# Substitutions in a minibinder against a nuclear transport factor 2 family protein

The target was a nuclear transport factor 2 family protein from Gammaproteobacteria.

Target sequence: MTHDIAALTARVSALENERLVSACMHRYMRLCDDLNVDTDLQPLLELFTSDAVWEGEGDYYRKKLGRHIGVAAIGDMFARYTRPPAHFRFNLHVLGNEVIHVADNTAQGQWVLVQPSDFTSGLSHLNAAQINADFKFHNGHWRISHFRTRNLFSRAMSTPWQQGESVPVPPATTAKESTHE

Starting binder sequence: SEELRRLRRVFREFQELLEEKGVEDSVETEEERRRFIEENREELEELARKYGVEDPYRQFLKALTFAYETGFLGDPEIELSEGDAEALLAYIRR

Structure prediction before any mutation:
């Protein structure tokens, strides 16, 4: 063996933790995509530490989104989207430009979010934000301990997204193969 | 265009009314927004007469929905961009 086994194990563990932190944030965003009437918030709230902070950053987002301290307050924030009537037809959270740093049982991550939304009111919207999040590892799980989102741009769309339409496709072919003998 | 400039002025004054009334989480549902429009009908009709807004119940309900959904609710100091004004006009016309 040309390499120290302990050194290789440490490198693999670091990569595994980065992947697990990434997966935590991706699961958060996918659960946010699925918020609707009667959504069980427990899976979403389990991604946070009990003392987690969720807040808007910058002049605009601090005013609009506020600062929510503790998982119960975070739950109250999300609960508004679980009451009828439904708020979204869809609300997609697309993350990019991921940077993650893990040190012992803590981690920090940065993302750009691009978020197309379609409201049941008939409005369509496109939002982008810079996200900075801190994470803690405890009992086998990475959880969000601090979530900060800062507006990059927000734009209402004059032409709505049309849910249920597929991209145009070529006409279906009906060609048949020759029969075998 | 002149129509977009008028819309921006109307929307700004509408936002001033929302701020004066302290509108925040009391217009989260469509039913709550309809109630707000009905409760403030006289003030909204006066605003409509000032700017020649047709069918003020319908147009201000759409404007309120737009303001709530896009985050312009009760913030008259934020001016609509040209793009957001075009989106609002399109939404009103639907």
């Amino acid at each position: 063996m040309t390499h120290d086994i302990a050194a290789l194990t440490a490198r693999v563990s670091a990569l595994e933790n980065e992947r697990l932190v990434s997966a935590c944030m991706h699961r958060y965003m996918r659960l946010c995509d699925d918020l609707n009437v009667d959504t069980d918030l427990q899976p979403l709230l389990e991604l946070f530490t009990s003392d987690a902070v969720w807040e808007g950053e910058g002049d605009y987002y601090r005013k609009k989104l506020g600062r929510h301290i503790g998982v119960a307050a975070i739950g109250d924030m999300f609960a508004r989207y679980t009451r009828p009537p439904a708020h979204f037809r869809f609300n997609l959270h697309v993350l990019g430009n991921e940077v993650i740093h893990v040190a012992d049982n803590t981690a920090q991550g940065q993302w750009v979010l691009v978020q197309p939304s379609d409201f049941t009111s008939g409005l369509s919207h496109l939002n982008a934000a810079q996200i900075n999040a801190d994470f803690k590892f405890h009992n086998g799980h990475w959880r969000i301990s601090h979530f900060r989102t800062r507006n990059l741009f927000s734009r209402a769309m004059s032409t709505p997204w049309q849910q249920g339409e597929s991209v145009p496709v070529p006409p279906a072919t009906t060609a048949k193969e020759s029969t075998h003998e | 265009s002149e129509e977009l400039r008028r819309l921006r002025r109307v929307f700004r004054e509408f936002q001033e009314l929302l701020e004066e009334k302290g509108v925040e989480d009391s217009v989260e549902t469509e039913e709550e927004r309809r109630r707000f429009i009905e409760e403030n009908r006289e003030e909204l009709e006066e605003l409509a007469r000032k700017y020649g807004v047709e069918d003020p119940y319908r147009q201000f309900l759409k404007a309120l929905t737009f303001a709530y959904e896009t985050g312009f609710l009760g913030d008259p100091e934020i001016e609509l961009s040209e793009g957001d004004a075009e989106a609002l006009l399109a939404y009103i016309r639907r």

All structures and binding effects described here were predicted by computation, and none was measured.

## Mutant 1: F66D and G83W

With F66D and G83W, the binder ranked far lower than the starting sequence, which remained the working design. F66, on helix 3, had rested against the target's L123 and A156, while G83, on helix 4, only grazed target R155. The mutant could not be placed on the target with confidence, so any explanation is an inference from the old contacts. Aspartate may have brought charge into a nonpolar patch, or tryptophan may have lacked room.

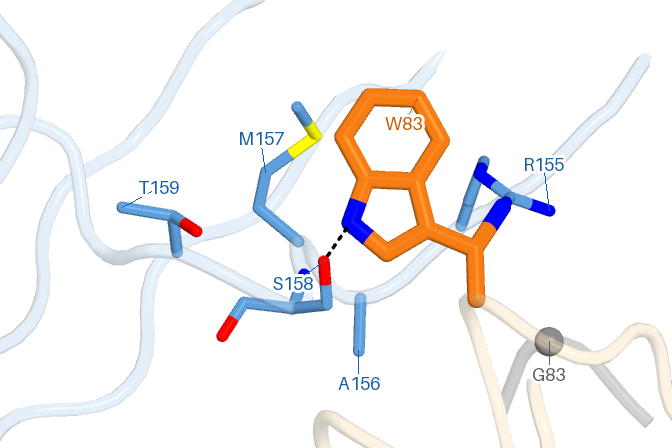
G83W is shown near target R155, A156 and M157, with the old residue in gray, the new side chain in orange and the target's residues in blue. Each close-up shows one of several predicted models, with close polar atoms joined by dashes; the text follows the consensus of the predictions, so the two can differ.

## Mutant 2: E69Q and R94Y

The calculation strongly disfavored E69Q with R94Y. E69 had hydrogen-bonded to the target's H87 and S121 and lain against F119 and L123. R94, the binder's last residue, had bonded to the target backbone at G122 and S158 and touched P160. No reliable complex emerged. Both substitutions removed a charge and changed the available hydrogen-bonding groups, and either could have been responsible.

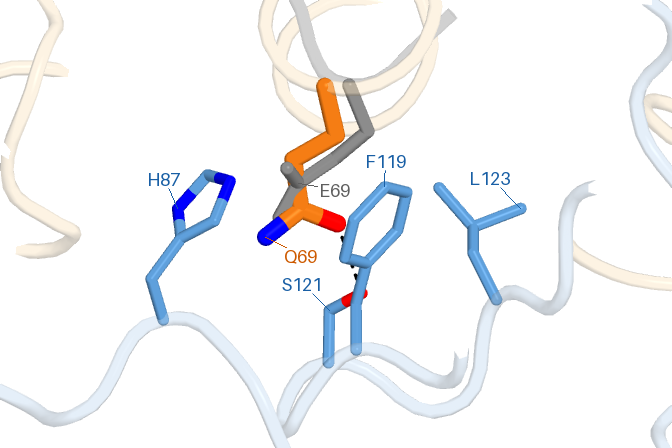
E69Q is shown among target residues H87, F119, S121 and L123.

## Mutant 3: T65Y, G71D and R94Q

Together, T65Y, G71D and R94Q ranked far below the working design. T65 had only brushed the target's S121 and L123, as G71 had its Y60 and K64. The mutant's placement was uncertain. Glutamine may have been too short to keep R94's bonds to the target backbone, but a bulky ring at 65 or the loss of a flexible loop glycine could equally have mattered.

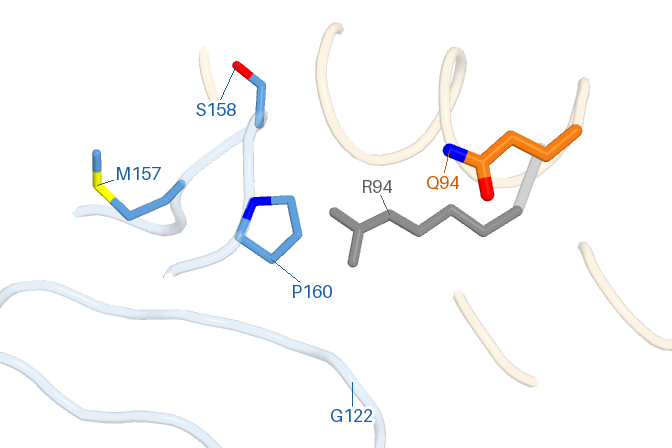
R94Q is overlaid on the earlier design's pose, beside target G122, M157, S158 and P160.

## Mutant 4: G83D and A87I

G83D and A87I, both on helix 4, were heavily disfavored as a pair. A87 had fitted its methyl group against the target's A156, M157 and S158, with G83 at the edge of target R155. Aspartate might have been expected to pair with that arginine, but no dependable binding mode was found. The helix perhaps lay too close to the target to accept larger side chains.

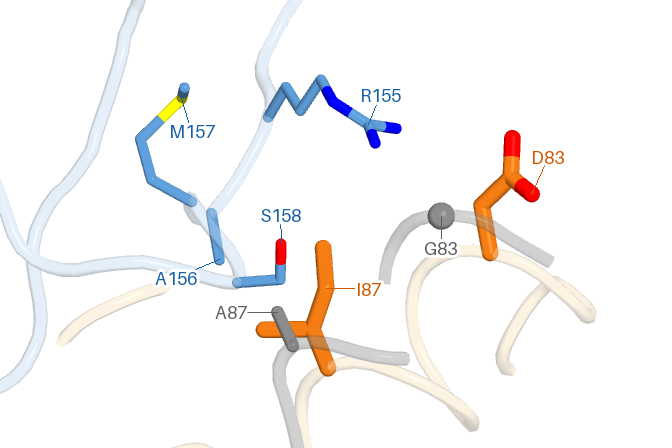
A87I and G83D are shown along the target segment from R155 to S158.

## Mutant 5: E28W and D84W

Introducing E28W and D84W sent the design much lower in the ranking. E28, in a loop, had formed salt bridges with the target's R80 and R83, and D84 had hydrogen-bonded to the backbone of target A156. Tryptophan cannot form a salt bridge and is a poor stand-in for a short polar group. Either change could account for the lack of a convincing complex.

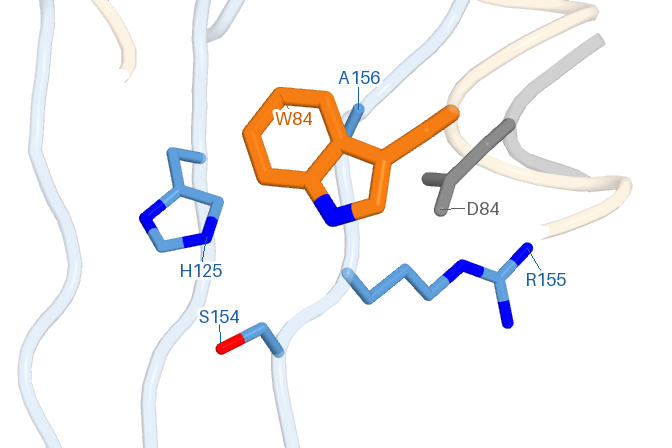
D84W is shown with target H125, S154, R155 and A156.

## Mutant 6: E69K and D84P

The mutant carrying E69K and D84P ranked far lower, and its position on the target was unresolved. Lysine reversed the charge beside the target's H87 and S121 and could not accept hydrogen bonds as glutamate can. Proline removed the side chain that had bonded to target A156, and it may also have disturbed helix 4.

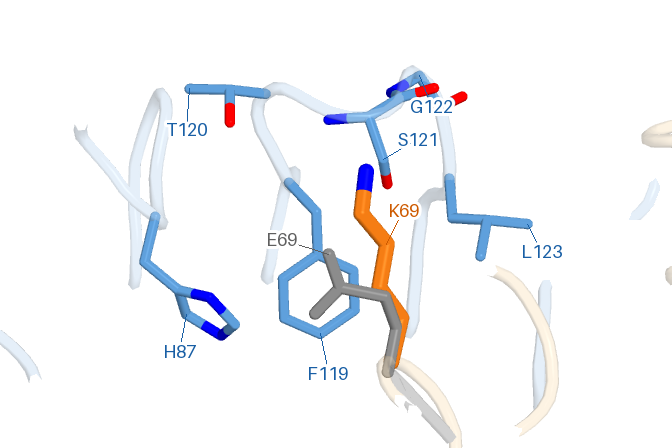
E69K is superimposed on the earlier design's pose, near target H87, F119, S121 and L123.

## Mutant 7: E69Q, T70D and A90P

E69Q, T70D and A90P were disfavored by a wide margin. T70 had leaned on the target's H125 and A90 on its S158, but the new contacts could not be trusted. Proline lacks the amide hydrogen needed within a helix, and aspartate put a charge at a packing position. E69Q had now appeared in two poorly ranked mutants, though never alone, so its own cost remained unknown.

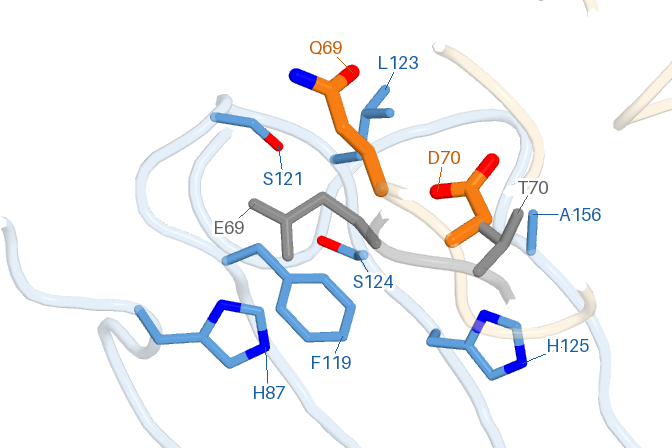
E69Q and T70D are shown facing target H87, F119, S121, L123 and H125.

## Mutant 8: T70Y and R94W

Pairing T70Y with R94W also produced a much lower rank, without a well-defined complex. Tyrosine may have been too large for the place threonine had occupied against the target's H125. Tryptophan, for its part, lacked the flexible reach with which arginine had met the target backbone at G122 and S158.

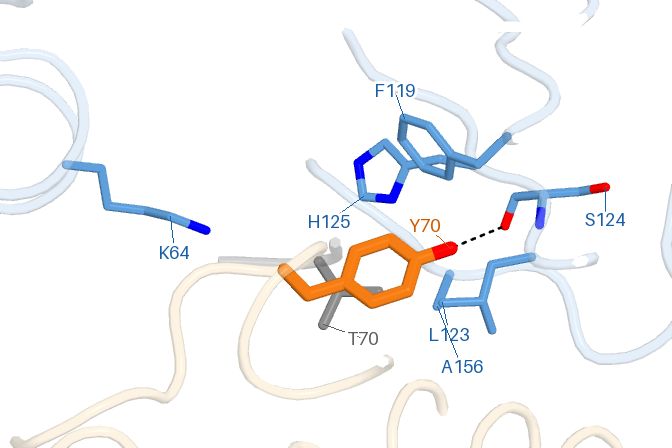
T70Y is shown with target K64, F119, L123, H125 and A156.

## Mutant 9: T29D, E69S and D84I

The calculation sharply disfavored the combination of T29D, E69S and D84I. T29 had sat against the target's P85, a nonpolar ring with little to offer a carboxylate. Serine probably fell short of the target surface around F119 that E69 had covered, and isoleucine had no polar group for the backbone of target A156. With no credible arrangement of the two proteins, these remained possibilities.

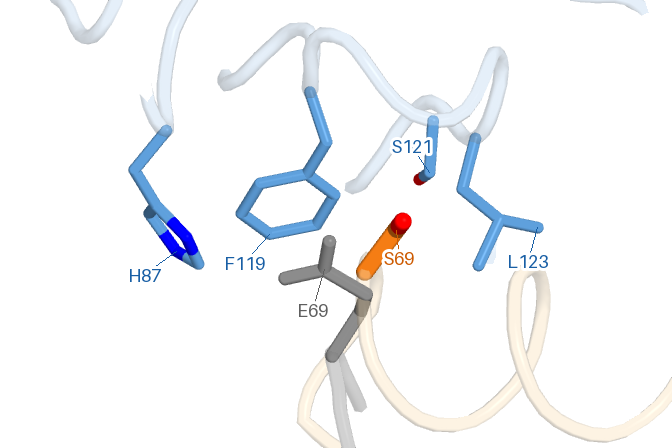
E69S is laid onto the earlier design's pose, with target H87, F119, S121 and L123.

## Mutant 10: Y68D and D84N

Y68D with D84N ranked higher than the starting sequence and became the working design. Y68 had hydrogen-bonded to the target's R80 and packed against H87, whereas D68 formed a salt bridge with R80. N84 kept the bond to the backbone of target A156, added one to the backbone of S154 and lay against R155. An amide can both donate and accept hydrogen bonds, which plausibly suited this target strand better than the tryptophan, proline or isoleucine tried earlier.

Elsewhere, backbone hydrogen bonds appeared from binder T70 to target S154 and from binder G74 to target K63, while E69 lost its bond to target H87. The gain could not be assigned to either substitution alone.

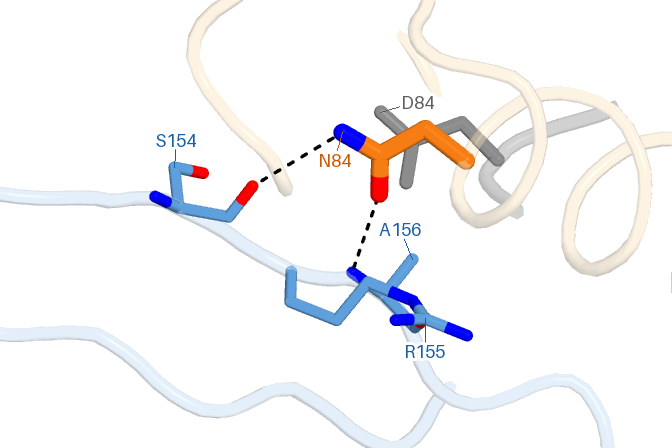
D84N is shown beside target S154, R155 and A156.

## Mutant 11: G74R and A87K

Adding G74R and A87K left the binder ranked far below the new working design, with no secure placement. G74 had just gained its backbone bond to the target's K63, and arginine may have altered the loop or been repelled by that lysine. At 87, lysine was, like isoleucine before it, a large replacement for an alanine tucked against target A156, M157 and S158.

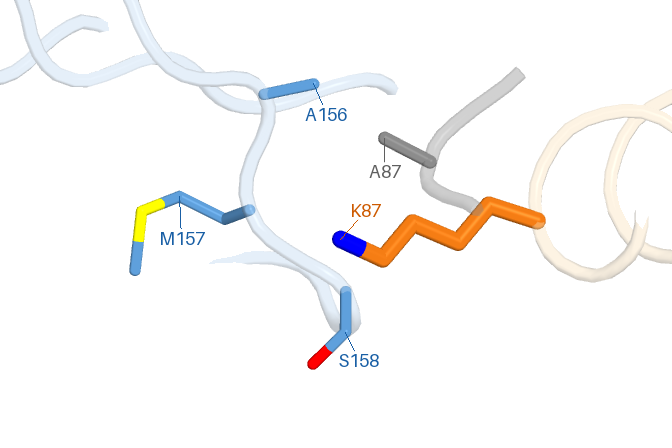
A87K is shown next to target A156, M157 and S158.

## Mutant 12: A90N and Y91T

A90N combined with Y91T was strongly disfavored. Y91 had hydrogen-bonded to the backbone of the target's S121 while resting on L123, and threonine was probably too short to do both. Asparagine also added polar bulk where A90 had met target S158. The model of the complex was too uncertain to distinguish these effects.

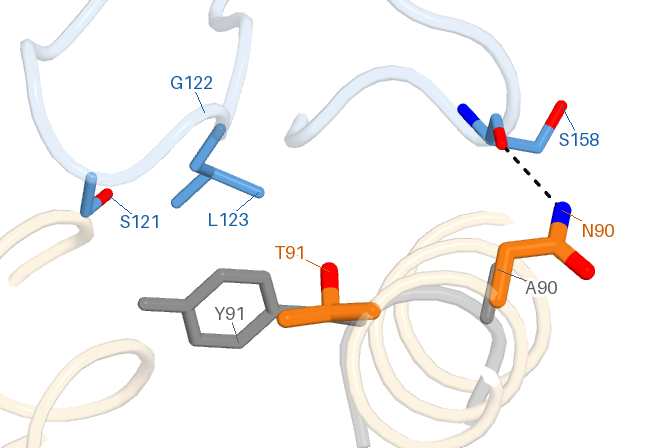
Y91T and A90N are shown with target S121, G122, L123 and S158.

## Mutant 13: T65Y and F66R

The rank fell steeply with T65Y and F66R, and no trustworthy interface was predicted. As in the first mutant, a charged residue replaced the phenyl ring that had covered the target's L123 and A156. Poor results with either charge suggested a need for a hydrophobic side chain, although both came with other changes, and T65Y had also featured in a disfavored mutant.

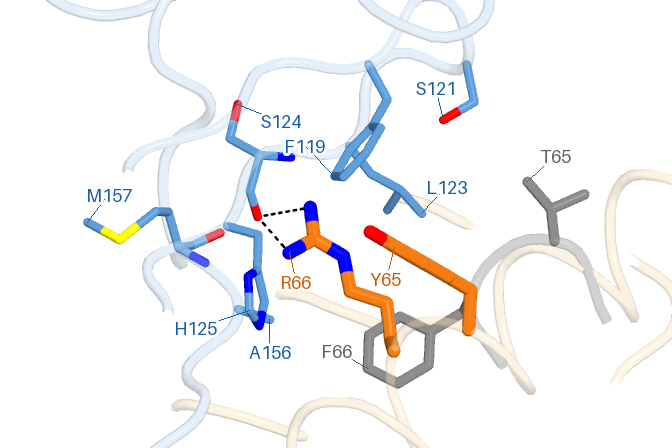
F66R and T65Y are shown near target F119, S121, L123, H125 and A156.

## Mutant 14: E69F and S81D

The calculation favored E69F with S81D, and both were carried forward. E69 had still bonded to the target's S121 and touched F119 and L123. F69 gave up that hydrogen bond and packed against target H87, F119 and S121, so this partly aromatic patch apparently did not require an acid. A ring may have covered it in a way that glutamine, lysine and serine could not.

S81 had made no lasting contact, whereas D81 formed a salt bridge with the target's R155. Either substitution could have supplied the gain, which came despite the loss of the backbone bonds from binder T70 and G74 to target S154 and K63.

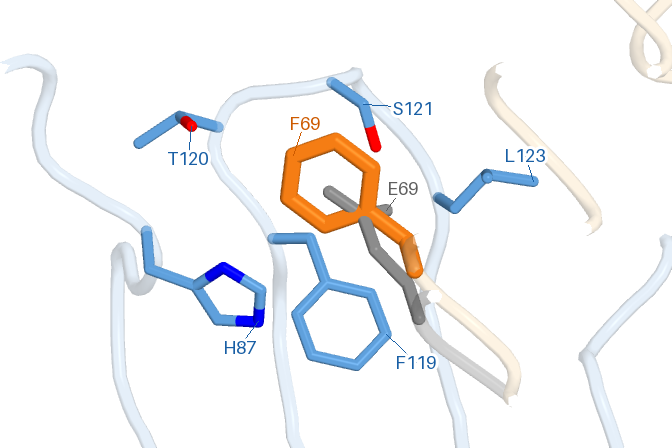
E69F is shown among target H87, F119, S121 and L123.

## Mutant 15: Q59Y, D68Y and I92V

Q59Y, D68Y and I92V together ranked higher still and entered the working design. By this stage D68 no longer held a steady contact with the target, and restoring tyrosine recovered the hydrogen bond to target R80 and the packing against H87. That was the most visible explanation. Positions 59 and 92 made no consistent target contact before or after, but an effect through the binder's own fold could not be excluded.

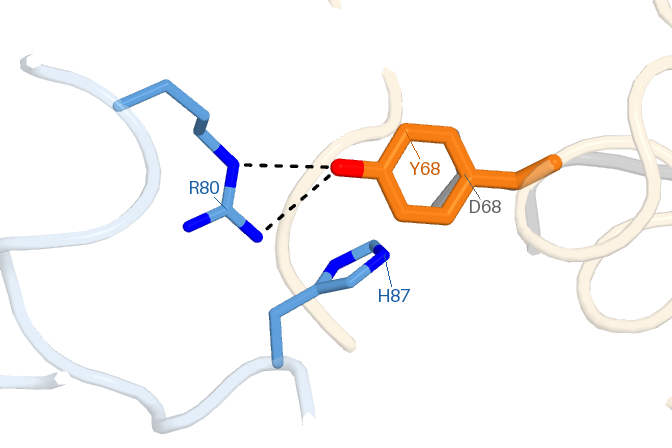
D68Y is shown with target R80 and H87.

## Mutant 16: Y68A and T70S

Y68A with T70S ranked far lower, leaving the working design unchanged. A68 kept neither the bond to the target's R80 nor the packing on H87. Where T70 had pressed against target H125, S70 only skimmed L123, H125 and A156. Lost contact at both sites was a plausible cause. Losing the ring need not have explained it all, since designs carrying D68 had been favored earlier.

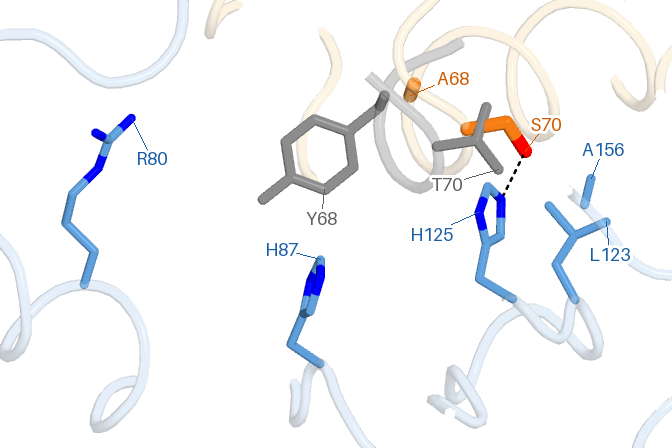
T70S and Y68A are shown with target R80, H87, L123, H125 and A156.

## The final design

Mutant 15 was the best design and ranked far higher than the start, with a confidently predicted interface. It carried Q59Y, E69F, S81D, D84N and I92V, with position 68 back at its original tyrosine.

Final binder sequence: SEELRRLRRVFREFQELLEEKGVEDSVETEEERRRFIEENREELEELARKYGVEDPYRYFLKALTFAYFTGFLGDPEIELDEGNAEALLAYVRR

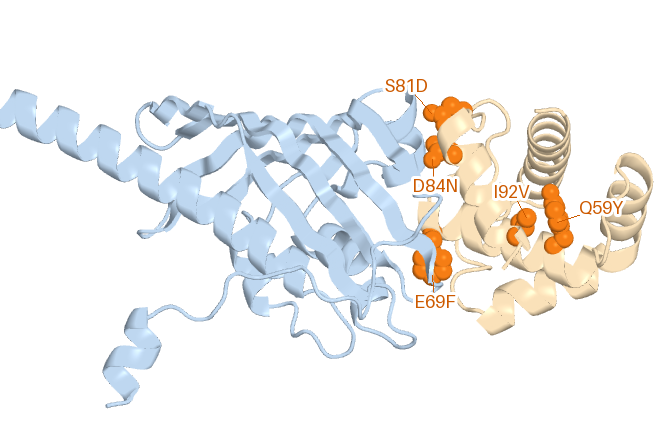
The whole final complex is shown with the target in pale blue, the binder in pale orange and the side chains that differ from the start as orange spheres.

## What the predictions favored against this target

No substitution was tested alone, so these preferences are inferences. On binder helix 3, the predictions favored aromatic side chains: F66 on the target's L123 and A156, Y68 at its R80 and H87, and F69 against its H87, F119 and S121. Threonine at 70 suited target H125, and mutants with aspartate, tyrosine or serine there all ranked far lower.

Along the target's S154 to S158, they favored an acid at binder position 81 for R155, a small amide at 84 for the backbone, and alanines at 87 and 90. Binder Y91 supplied both a hydrogen bond and packing at target S121 and L123. In the binder's loops, E28 and D75 paired with target R80 and K63, while T29 and I78 rested on target P85 and Y60. R94's role was less clear, because every mutant replacing it was disfavored, yet it was not among the final contacts.

The changes to avoid, as far as predicted binding goes, were charge at binder position 66, larger residues at 83, 87 and 90, nonpolar residues at 84, proline in helix 4, replacement of the loop glycines 71 and 74, and trimming Y68 or Y91 to a small neutral side chain.